# An antibody Fv against a bacterial DUF5615 protein

The target is a bacterial protein containing a DUF5615 domain, and the binder is an antibody Fv with a heavy and a light chain.

Target sequence: MNLFDFSFLTDENIHPEVVVFLRKRRVGVQTVSEIGLIGQPDAAVLQFAQQNQLVVLTHDSDFGTLAIARQQPIIGILFLRPEHILPEFTIATIEALVTSELEVDVPFIVTAVRKGIKVRTRVRFLGTSS

Starting design: VH: DVQLQESGPSLVKPSQTLSLTCSVTGDSIRIYAWSWIRKFPGNRLEYMGYVFLGRYTYYNPSLKSRISITRDTSKNQYYLDLNSVTTEDTATYYCANLSLGYWGQGTLVTVSA VL: DIVLTQSPATLSVTPGNSVSLSCRASQSIGIALHWYQQKSHESPRLLIKFASTLMSGIPSRFSGSGSGTDFTLSINSVETEDFGMYFCQQSLSPLQTFGGGTKLEIK

Here is the predicted structure of the unmutated complex.
């Protein structure tokens, strides 16, 4: 399944301009602010995302720890490391992912690291088909 | 196009187990949460629960002791078992993926002696 | 349980006129509120997700607004195919709940 066929939940550290960019590309996205989850534990954010079938889009590695070490159920996590805090660097990282037409299996973690003009991606499948 | 179709008995006696099947075509049930919802006479809708990734379930607390939701990914089907039914379980039963807006057409189950 | 209260229970309208349907939550649910249409003998049809996001294939005369506890579904210039039941659903809690519905009927 293509990564951007999913809808996303952004945590509070994703810049509003990134959300606007995603919506302009018709990617389904909601924010923890809109949902009323600001200040809630990361586990509560993951529970909401799983129940509402949203991929968590974040700069925060703590979501991955909950999914891997504590085996909290997820649809997926998109972990972005855009190199700089300015939103155009995050947008450029997302553009590279869209262009790559990345395929994923649920549950997944995708890590995208931007260095200069290059984006390196890692796809991790966390489950076993049953 | 994704289609969901409920199947099972239309008449069940009190104290028996109501067993329904949801057959899904056009998408895999392997990912996402797949739910059962029922509509009582008078149009009240009740969320019953879901199965996610085969081993994660959520059940409505009012049904928790009586309900089981399972799946078979090789058949692309998921199932509802509701034990110890009474006439109050008479309803139209729907299978659904609420987040994607997929619903079956519903199946009326009558619980009667 | 999060209770969703819809009003009015029945709304009679002449085609071409506009209507608004209300859903009120017993506690704040942010924008985790969704709108469905169900016509007789049909499956529910998801119209709007997350209070205001129009689903693909749904006519633009449908719109949604609100957050927290008060939500509105609006239909601009009702068409004959719009008559039927409308209900809201919340997805903030694991125990998802539904409103009692509003019947939209021809005047």
């Amino acid at each position: 399944m293509n990564l951007f066929d999913f809808s996303f939940l952004t945590d509070e550290n994703i810049h509003p301009e990134v959300v606007v960019f995603l919506r302009k590309r018709r990617v389904g996205v909601q924010t923890v602010s809109e949902i009323g989850l600001i200040g809630q534990p990361d586990a509560a954010v993951l529970q909401f995302a799983q129940q509402n079938q949203l991929v968590v889009l974040t700069h925060d590695s703590d979501f991955g720890t909950l999914a891997i070490a504590r085996q909290q159920p997820i649809i997926g996590i998109l972990f972005l490391r855009p190199e700089h805090i300015l939103p155009e660097f995050t947008i450029a990282t997302i553009e590279a992912l869209v262009t790559s037409e990345l395929e994923v299996d649920v549950p997944f973690i995708v890590t995208a690291v931007r260095k200069g003009i290059k984006v390196r991606t890692r796809v991790r499948f966390l489950g076993t088909s049953s | 196009d994704v289609q969901l179709q409920e199947s099972g008995p239309s008449l069940v006696k009190p104290s028996q187990t109501l067993s329904l099947t949801c057959s899904v075509t056009g998408d895999s049930i392997r990912i996402y949460a797949w739910s059962w919802i029922r509509k009582f006479p008078g149009n009240r809708l009740e969320y019953m629960g879901y199965v996610f990734l085969g081993r994660y379930t959520y059940y409505n607390p009012s049904l928790k002791s009586r309900i089981s939701i399972t799946r078979d990914t090789s058949k692309n089907q998921y199932y509802l078992d509701l034990n110890s039914v009474t006439t109050e379980d008479t309803a139209t039963y729907y299978c659904a993926n609420l987040s994607l807006g997929y619903w079956g057409q519903g199946t009326l189950v009558t619980v009667s002696a | 349980d999060i209770v969703l209260t819809q009003s009015p229970a029945t709304l009679s309208v002449t085609p071409g006129n506009s209507v608004s349907l209300s859903c009120r939550a017993s506690q704040s649910i942010g924008i985790a509120l969704h709108w469905y249409q169900q016509k007789s003998h049909e499956s529910p049809r998801l119209l709007i997700k997350f209070a205001s996001t129009l689903m693909s294939g749904i006519p633009s005369r449908f719109s949604g607004s609100g957050s927290g506890t008060d939500f509105t579904l609006s239909i601009n210039s009702v068409e004959t195919e719009d008559f039927g039941m409308y209900f809201c659903q919340q997805s903030l809690s694991p125990l998802q709940t539904f409103g009692g519905g509003t019947k939209l009927e021809i005047k």

The site centres on the target's polar stretch from Q47 to Q53, where a helix runs into a loop. It is flanked by E34 and I35, the loop from Q71 to I75, and D105 to P107. Numbering is sequential along each chain rather than by an antibody convention. Binder positions are labelled heavy or light, and unlabelled residues belong to the target.

All structures and binding effects here come from computation, not experiment. Each variant is made from, and compared with, the best design so far, called the current lead.

## CDR-H2 and the first loop of each chain

The first variant combines heavy A33E/F52H with light I31Y and ranks far worse than the starting design. Originally, the heavy A33 backbone hydrogen-bonds to Q53, and heavy F52 lies against Q50, P73, I74 and I75. Light I31 touches E34 and I35 and makes a backbone-to-backbone hydrogen bond with E34. The variant cannot be placed reliably on the target, and no single mutation can yet be blamed.

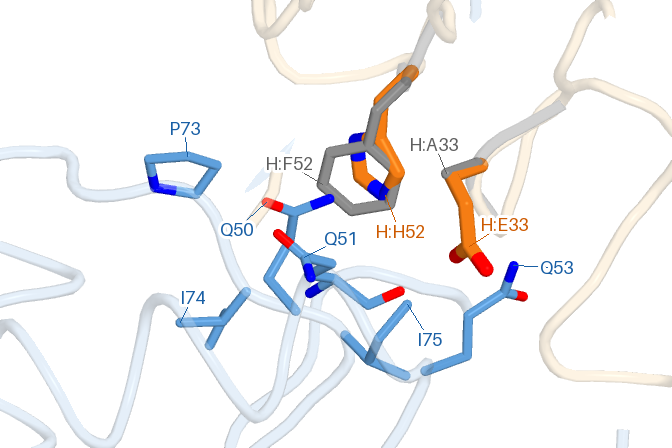
Heavy A33E/F52H overlaid on the earlier pose near Q50, Q53 and P73 to I75, with old side chains gray, new ones orange and target residues blue. Throughout, dashed lines are the polar contacts of just the one model drawn; only those that persist from model to model count as bonds in the text.

Heavy F52H alone also scores far below the starting design, again without a dependable binding pose. Histidine keeps a flat ring but is smaller and more polar, which probably suits the hydrophobic P73 to I75 patch poorly.

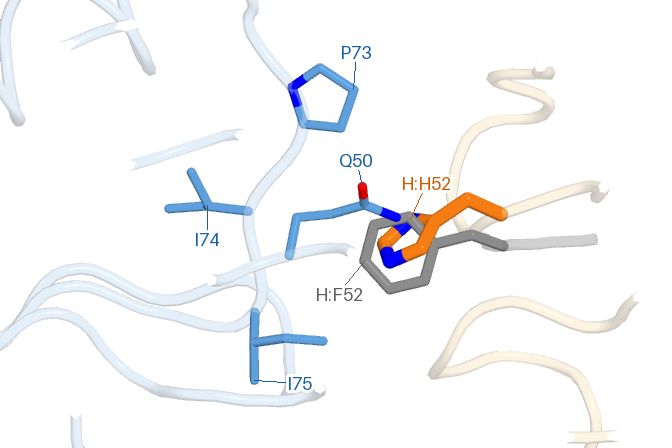
Heavy F52H beside Q50, P73, I74 and I75.

## CDR-L2 and CDR-H1

With light F50L, predicted binding is weaker. The phenylalanine spans Q30, I35 and N52, whereas leucine reaches only Q30, suggesting that a broad ring matters here beyond being hydrophobic. Elsewhere, light P94 settles against Q47 and heavy Y56 loses its hydrogen bond to the Q71 backbone.

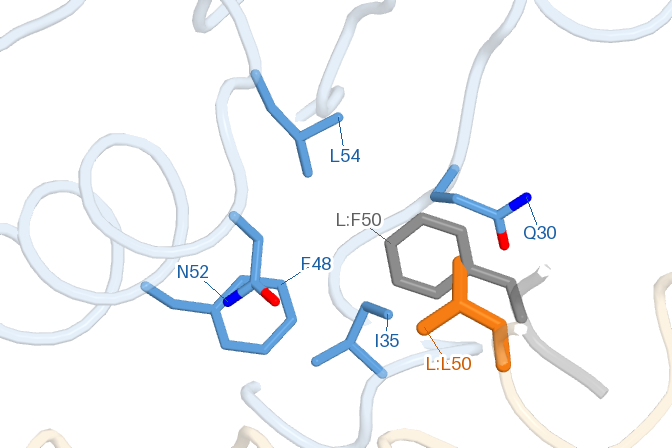
Light F50L among Q30, I35, F48, N52 and L54.

Heavy Y32F ranks better and becomes the current lead. The tyrosine rests only on Q53, while phenylalanine also reaches F6 and I75. Losing the hydroxyl may let the ring sit more easily among these nonpolar neighbours.

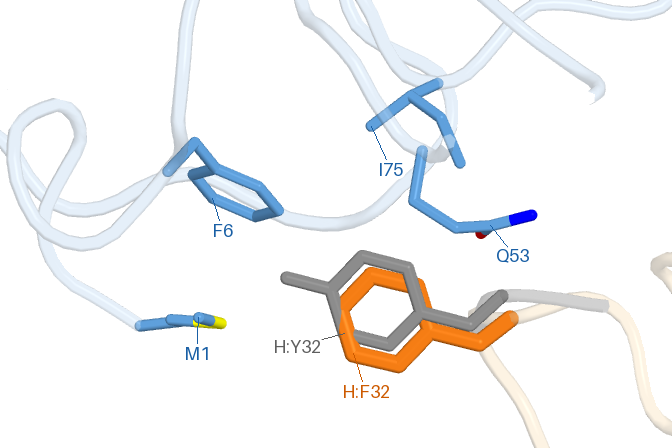
Heavy Y32F with M1, F6, Q53 and I75.

Repeated on this new background, light F50L scores below the current lead. Leucine again keeps Q30 but gives up I35 and N52. A new hydrogen bond from heavy S99 to the Q51 backbone and contact between light P94 and Q47 apparently do not compensate.

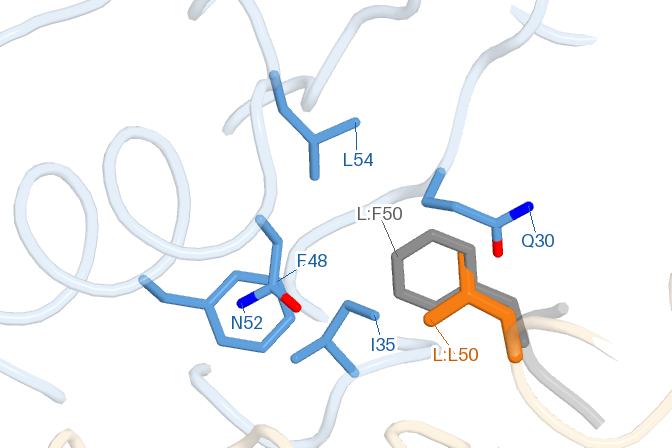
Light F50L near Q30, I35 and N52.

## CDR-L3 along the target helix

Heavy F32Y together with light S93G/P94E is more likely to bind, by the model, and all three mutations are carried forward. The restored tyrosine gives up F6 and I75 and keeps Q53. Light G93 retains the serine's backbone hydrogen bond to Q51. Light P94 only grazed Q47 and Q51, whereas the longer glutamate lies against Q47. Because heavy F32Y undoes an earlier gain, the light pair is the likelier source of improvement, though this variant cannot divide the credit.

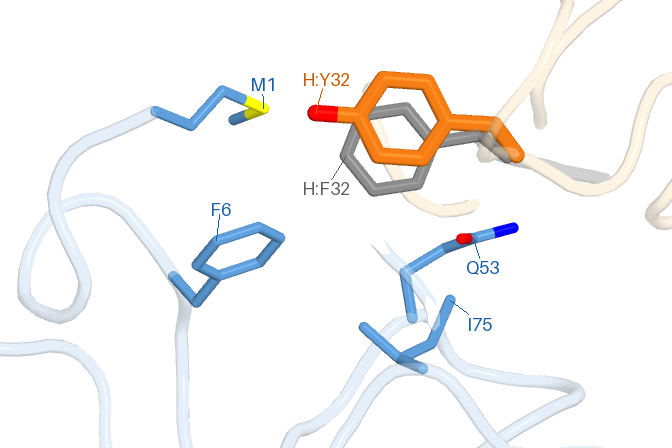
Heavy F32Y, one of this variant's mutations, with M1, F6, Q53 and I75.

Reverting just one position, light G93S, ranks worse, so glycine contributes in this background. Both residues make the same backbone hydrogen bond to Q51, and the contacts do not explain the difference. Glycine may allow a loop shape that is less comfortable for serine.

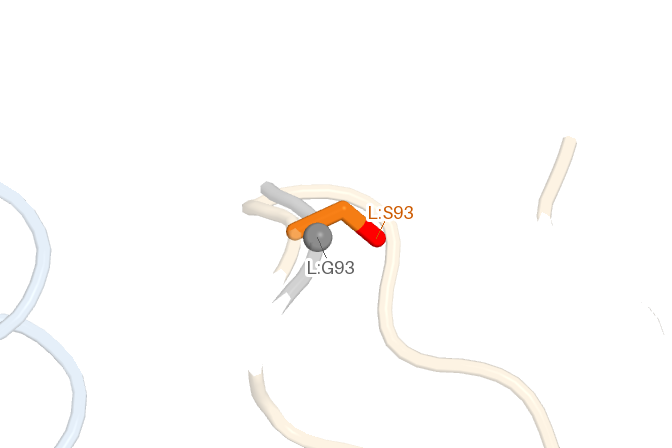
Light G93S, with no target residue close enough to be drawn.

## CDR-H2 from Q50 to P73

Heavy Y56D makes predicted binding much weaker. Tyrosine leans on P73 and hydrogen-bonds to the Q71 backbone, while aspartate keeps only the P73 contact. It is probably too short to replace that bond, and its charged group cannot donate one to a carbonyl. The salt bridge between heavy R30 and D105 also disappears.

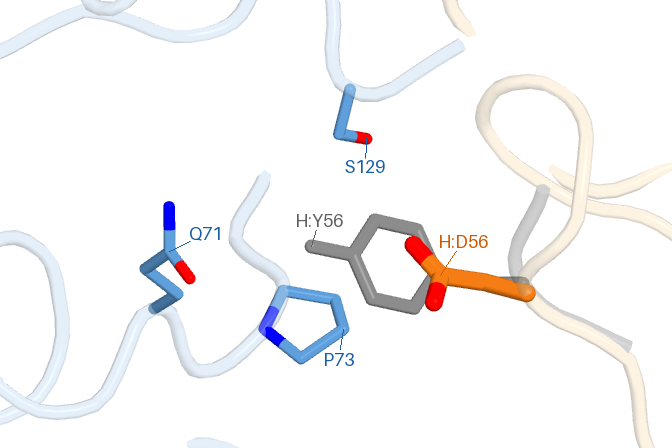
Heavy Y56D near Q71, P73 and S129.

The variant with heavy F52V falls far below the current lead. No reliable pose remains to show what replaces the ring's contacts with Q50 and P73 to I75. Valine is hydrophobic but small, and histidine was aromatic but polar, so this position seems to need both size and a nonpolar surface.

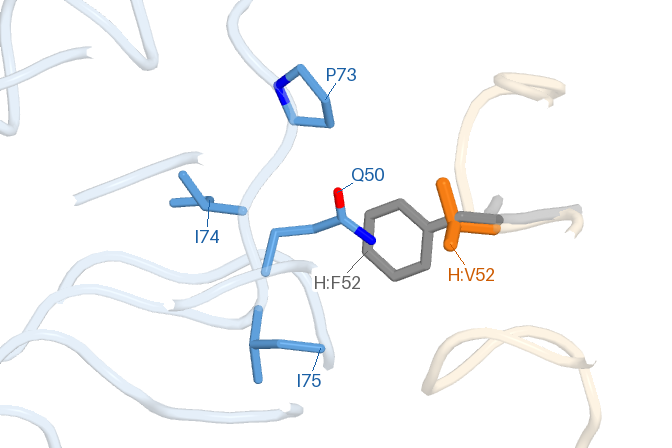
Heavy F52V overlaid on the earlier pose beside Q50, P73, I74 and I75.

Heavy Y50E is much less likely to bind, by the model. The tyrosine hydrogen-bonds to the target's Q50, which glutamate scarcely reaches. Although glutamate can accept hydrogen bonds, it probably lacks the length and rigidity to make this one.

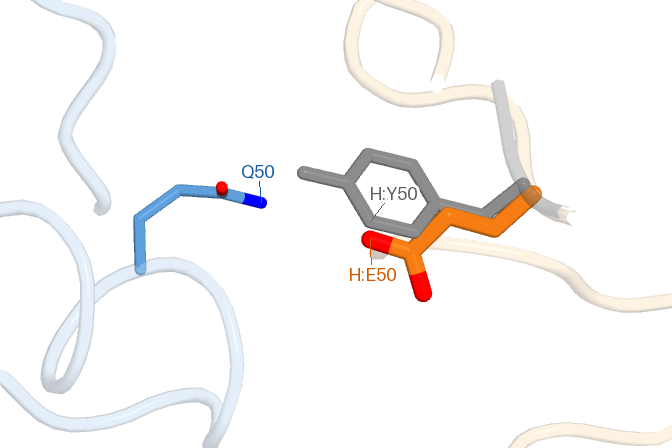
Heavy Y50E beside the target's Q50.

## CDR-H3 beside Q53

Heavy S99G ranks about level with the current lead and is not kept. Serine rests against Q53 and glycine hardly meets it, which suggests that the serine side chain contributes little.

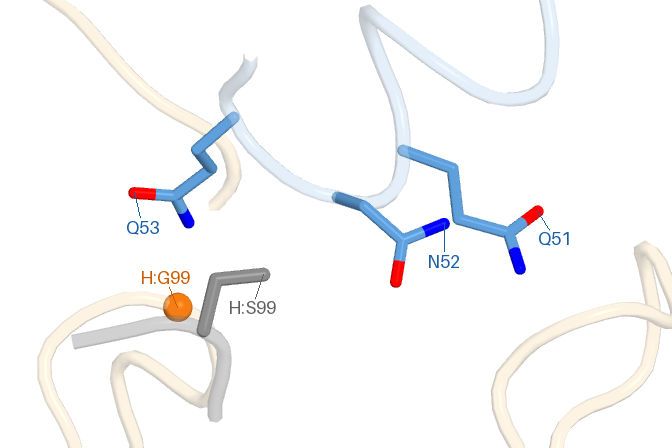
Heavy S99G next to Q51, N52 and Q53.

At the same position, heavy S99R ranks far worse. Arginine still contacts Q53, so no lost contact accounts for the drop. Its bulk or its charge may be hard to accommodate so near the centre of the interface.

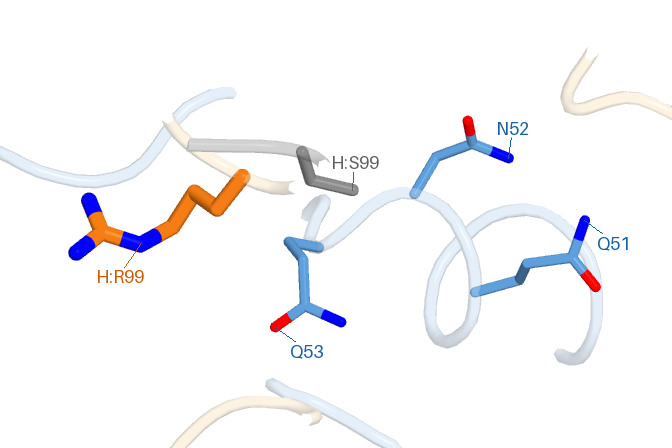
Heavy S99R next to Q51, N52 and Q53.

## The loops facing Q51 and E34

Predicted binding is much weaker with light Q96I. Glutamine lies against Q51, but isoleucine only brushes it. A shorter, branched, nonpolar side chain seems a poor partner for that amide.

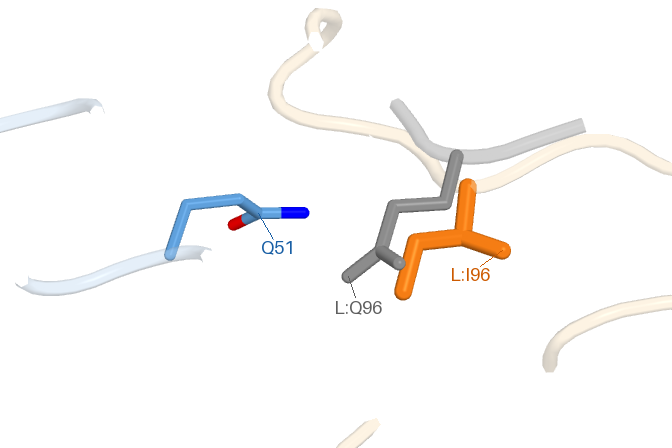
Light Q96I beside Q51.

Light Q96D scores far below the current lead too, and its position on the target is uncertain. Aspartate restores polarity but is short and charged. Together, these two variants suggest that meeting Q51 takes glutamine's reach, and perhaps its neutral amide.

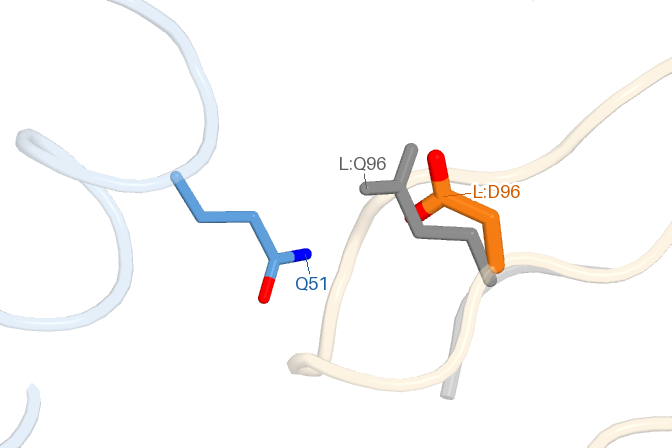
Light Q96D overlaid on the earlier pose beside Q51.

With light G30E, the design is far less likely to bind, by the model. The glycine only skims E34 and I35, and the variant yields no trustworthy pose. Glutamate could crowd this edge, repel E34 or strain a turn that needs glycine. A position with little contact is not necessarily free to change.

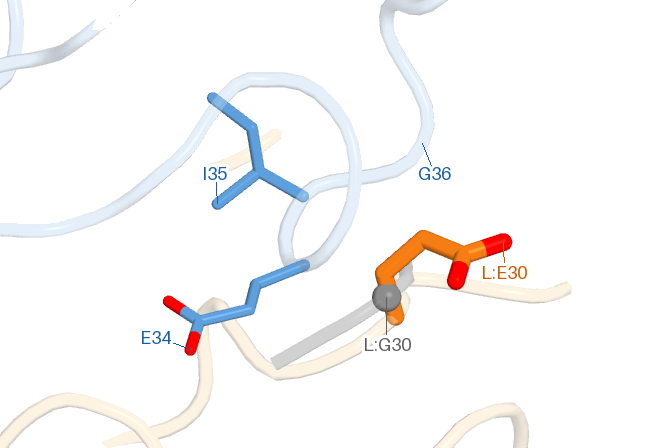
Light G30E near E34, I35 and G36.

Heavy S99N ranks better and becomes the current lead. Where serine touched only Q53, asparagine lies against both N52 and Q53 and hydrogen-bonds to the Q51 backbone. Given the glycine and arginine results, this position appears to tolerate small residues and reward a compact amide that can reach the target's backbone.

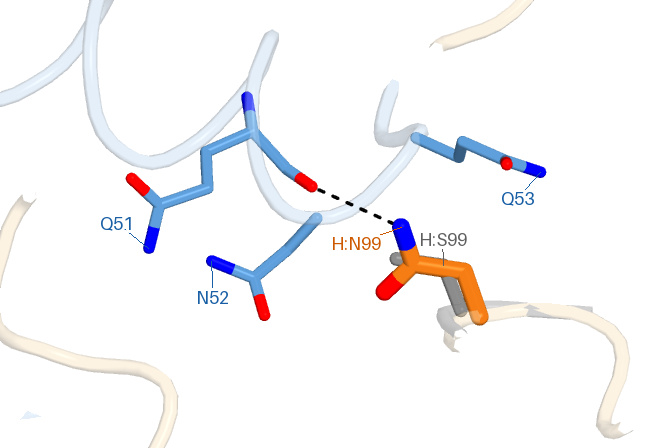
Heavy S99N next to Q51, N52 and Q53.

## What this target wants from a binder

The best design overall carries heavy S99N and light S93G/P94E, with heavy Y32 back as it began. It ranks far better than the starting design, and its interface is predicted with confidence.

Final design: VH: DVQLQESGPSLVKPSQTLSLTCSVTGDSIRIYAWSWIRKFPGNRLEYMGYVFLGRYTYYNPSLKSRISITRDTSKNQYYLDLNSVTTEDTATYYCANLNLGYWGQGTLVTVSA VL: DIVLTQSPATLSVTPGNSVSLSCRASQSIGIALHWYQQKSHESPRLLIKFASTLMSGIPSRFSGSGSGTDFTLSINSVETEDFGMYFCQQSLGELQTFGGGTKLEIK

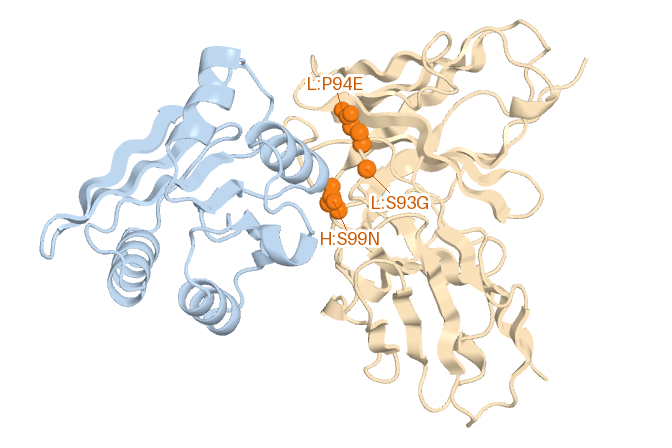
The final complex, with the target pale blue, the binder pale orange and side chains that differ from the start as orange spheres.

At the polar centre, from Q50 to Q53, the predictions favor neutral side chains of the right length: tyrosine at heavy 50, asparagine at heavy 99 and glutamine at light 96. Heavy N97 and light S91 add hydrogen bonds there, though neither is varied. Glycine is favored at light 93, while the benefit of light E94 is never isolated.

On the flanks, the predictions favor broad rings: heavy F52 on P73 to I75, heavy Y56 on Q71 and P73, and light F50 across Q30, I35 and N52. Heavy 32 accepts either tyrosine or phenylalanine, with phenylalanine ahead in the only direct comparison. The salt bridge from heavy R30 to D105 persists but is not tested directly.

The changes to avoid, by the model, are shrinking the rings at heavy 50, 52 and 56 or light 50, shortening light Q96, and placing arginine at heavy 99. Acidic residues are also disfavored at heavy 50 and 56 and at light 30 and 96.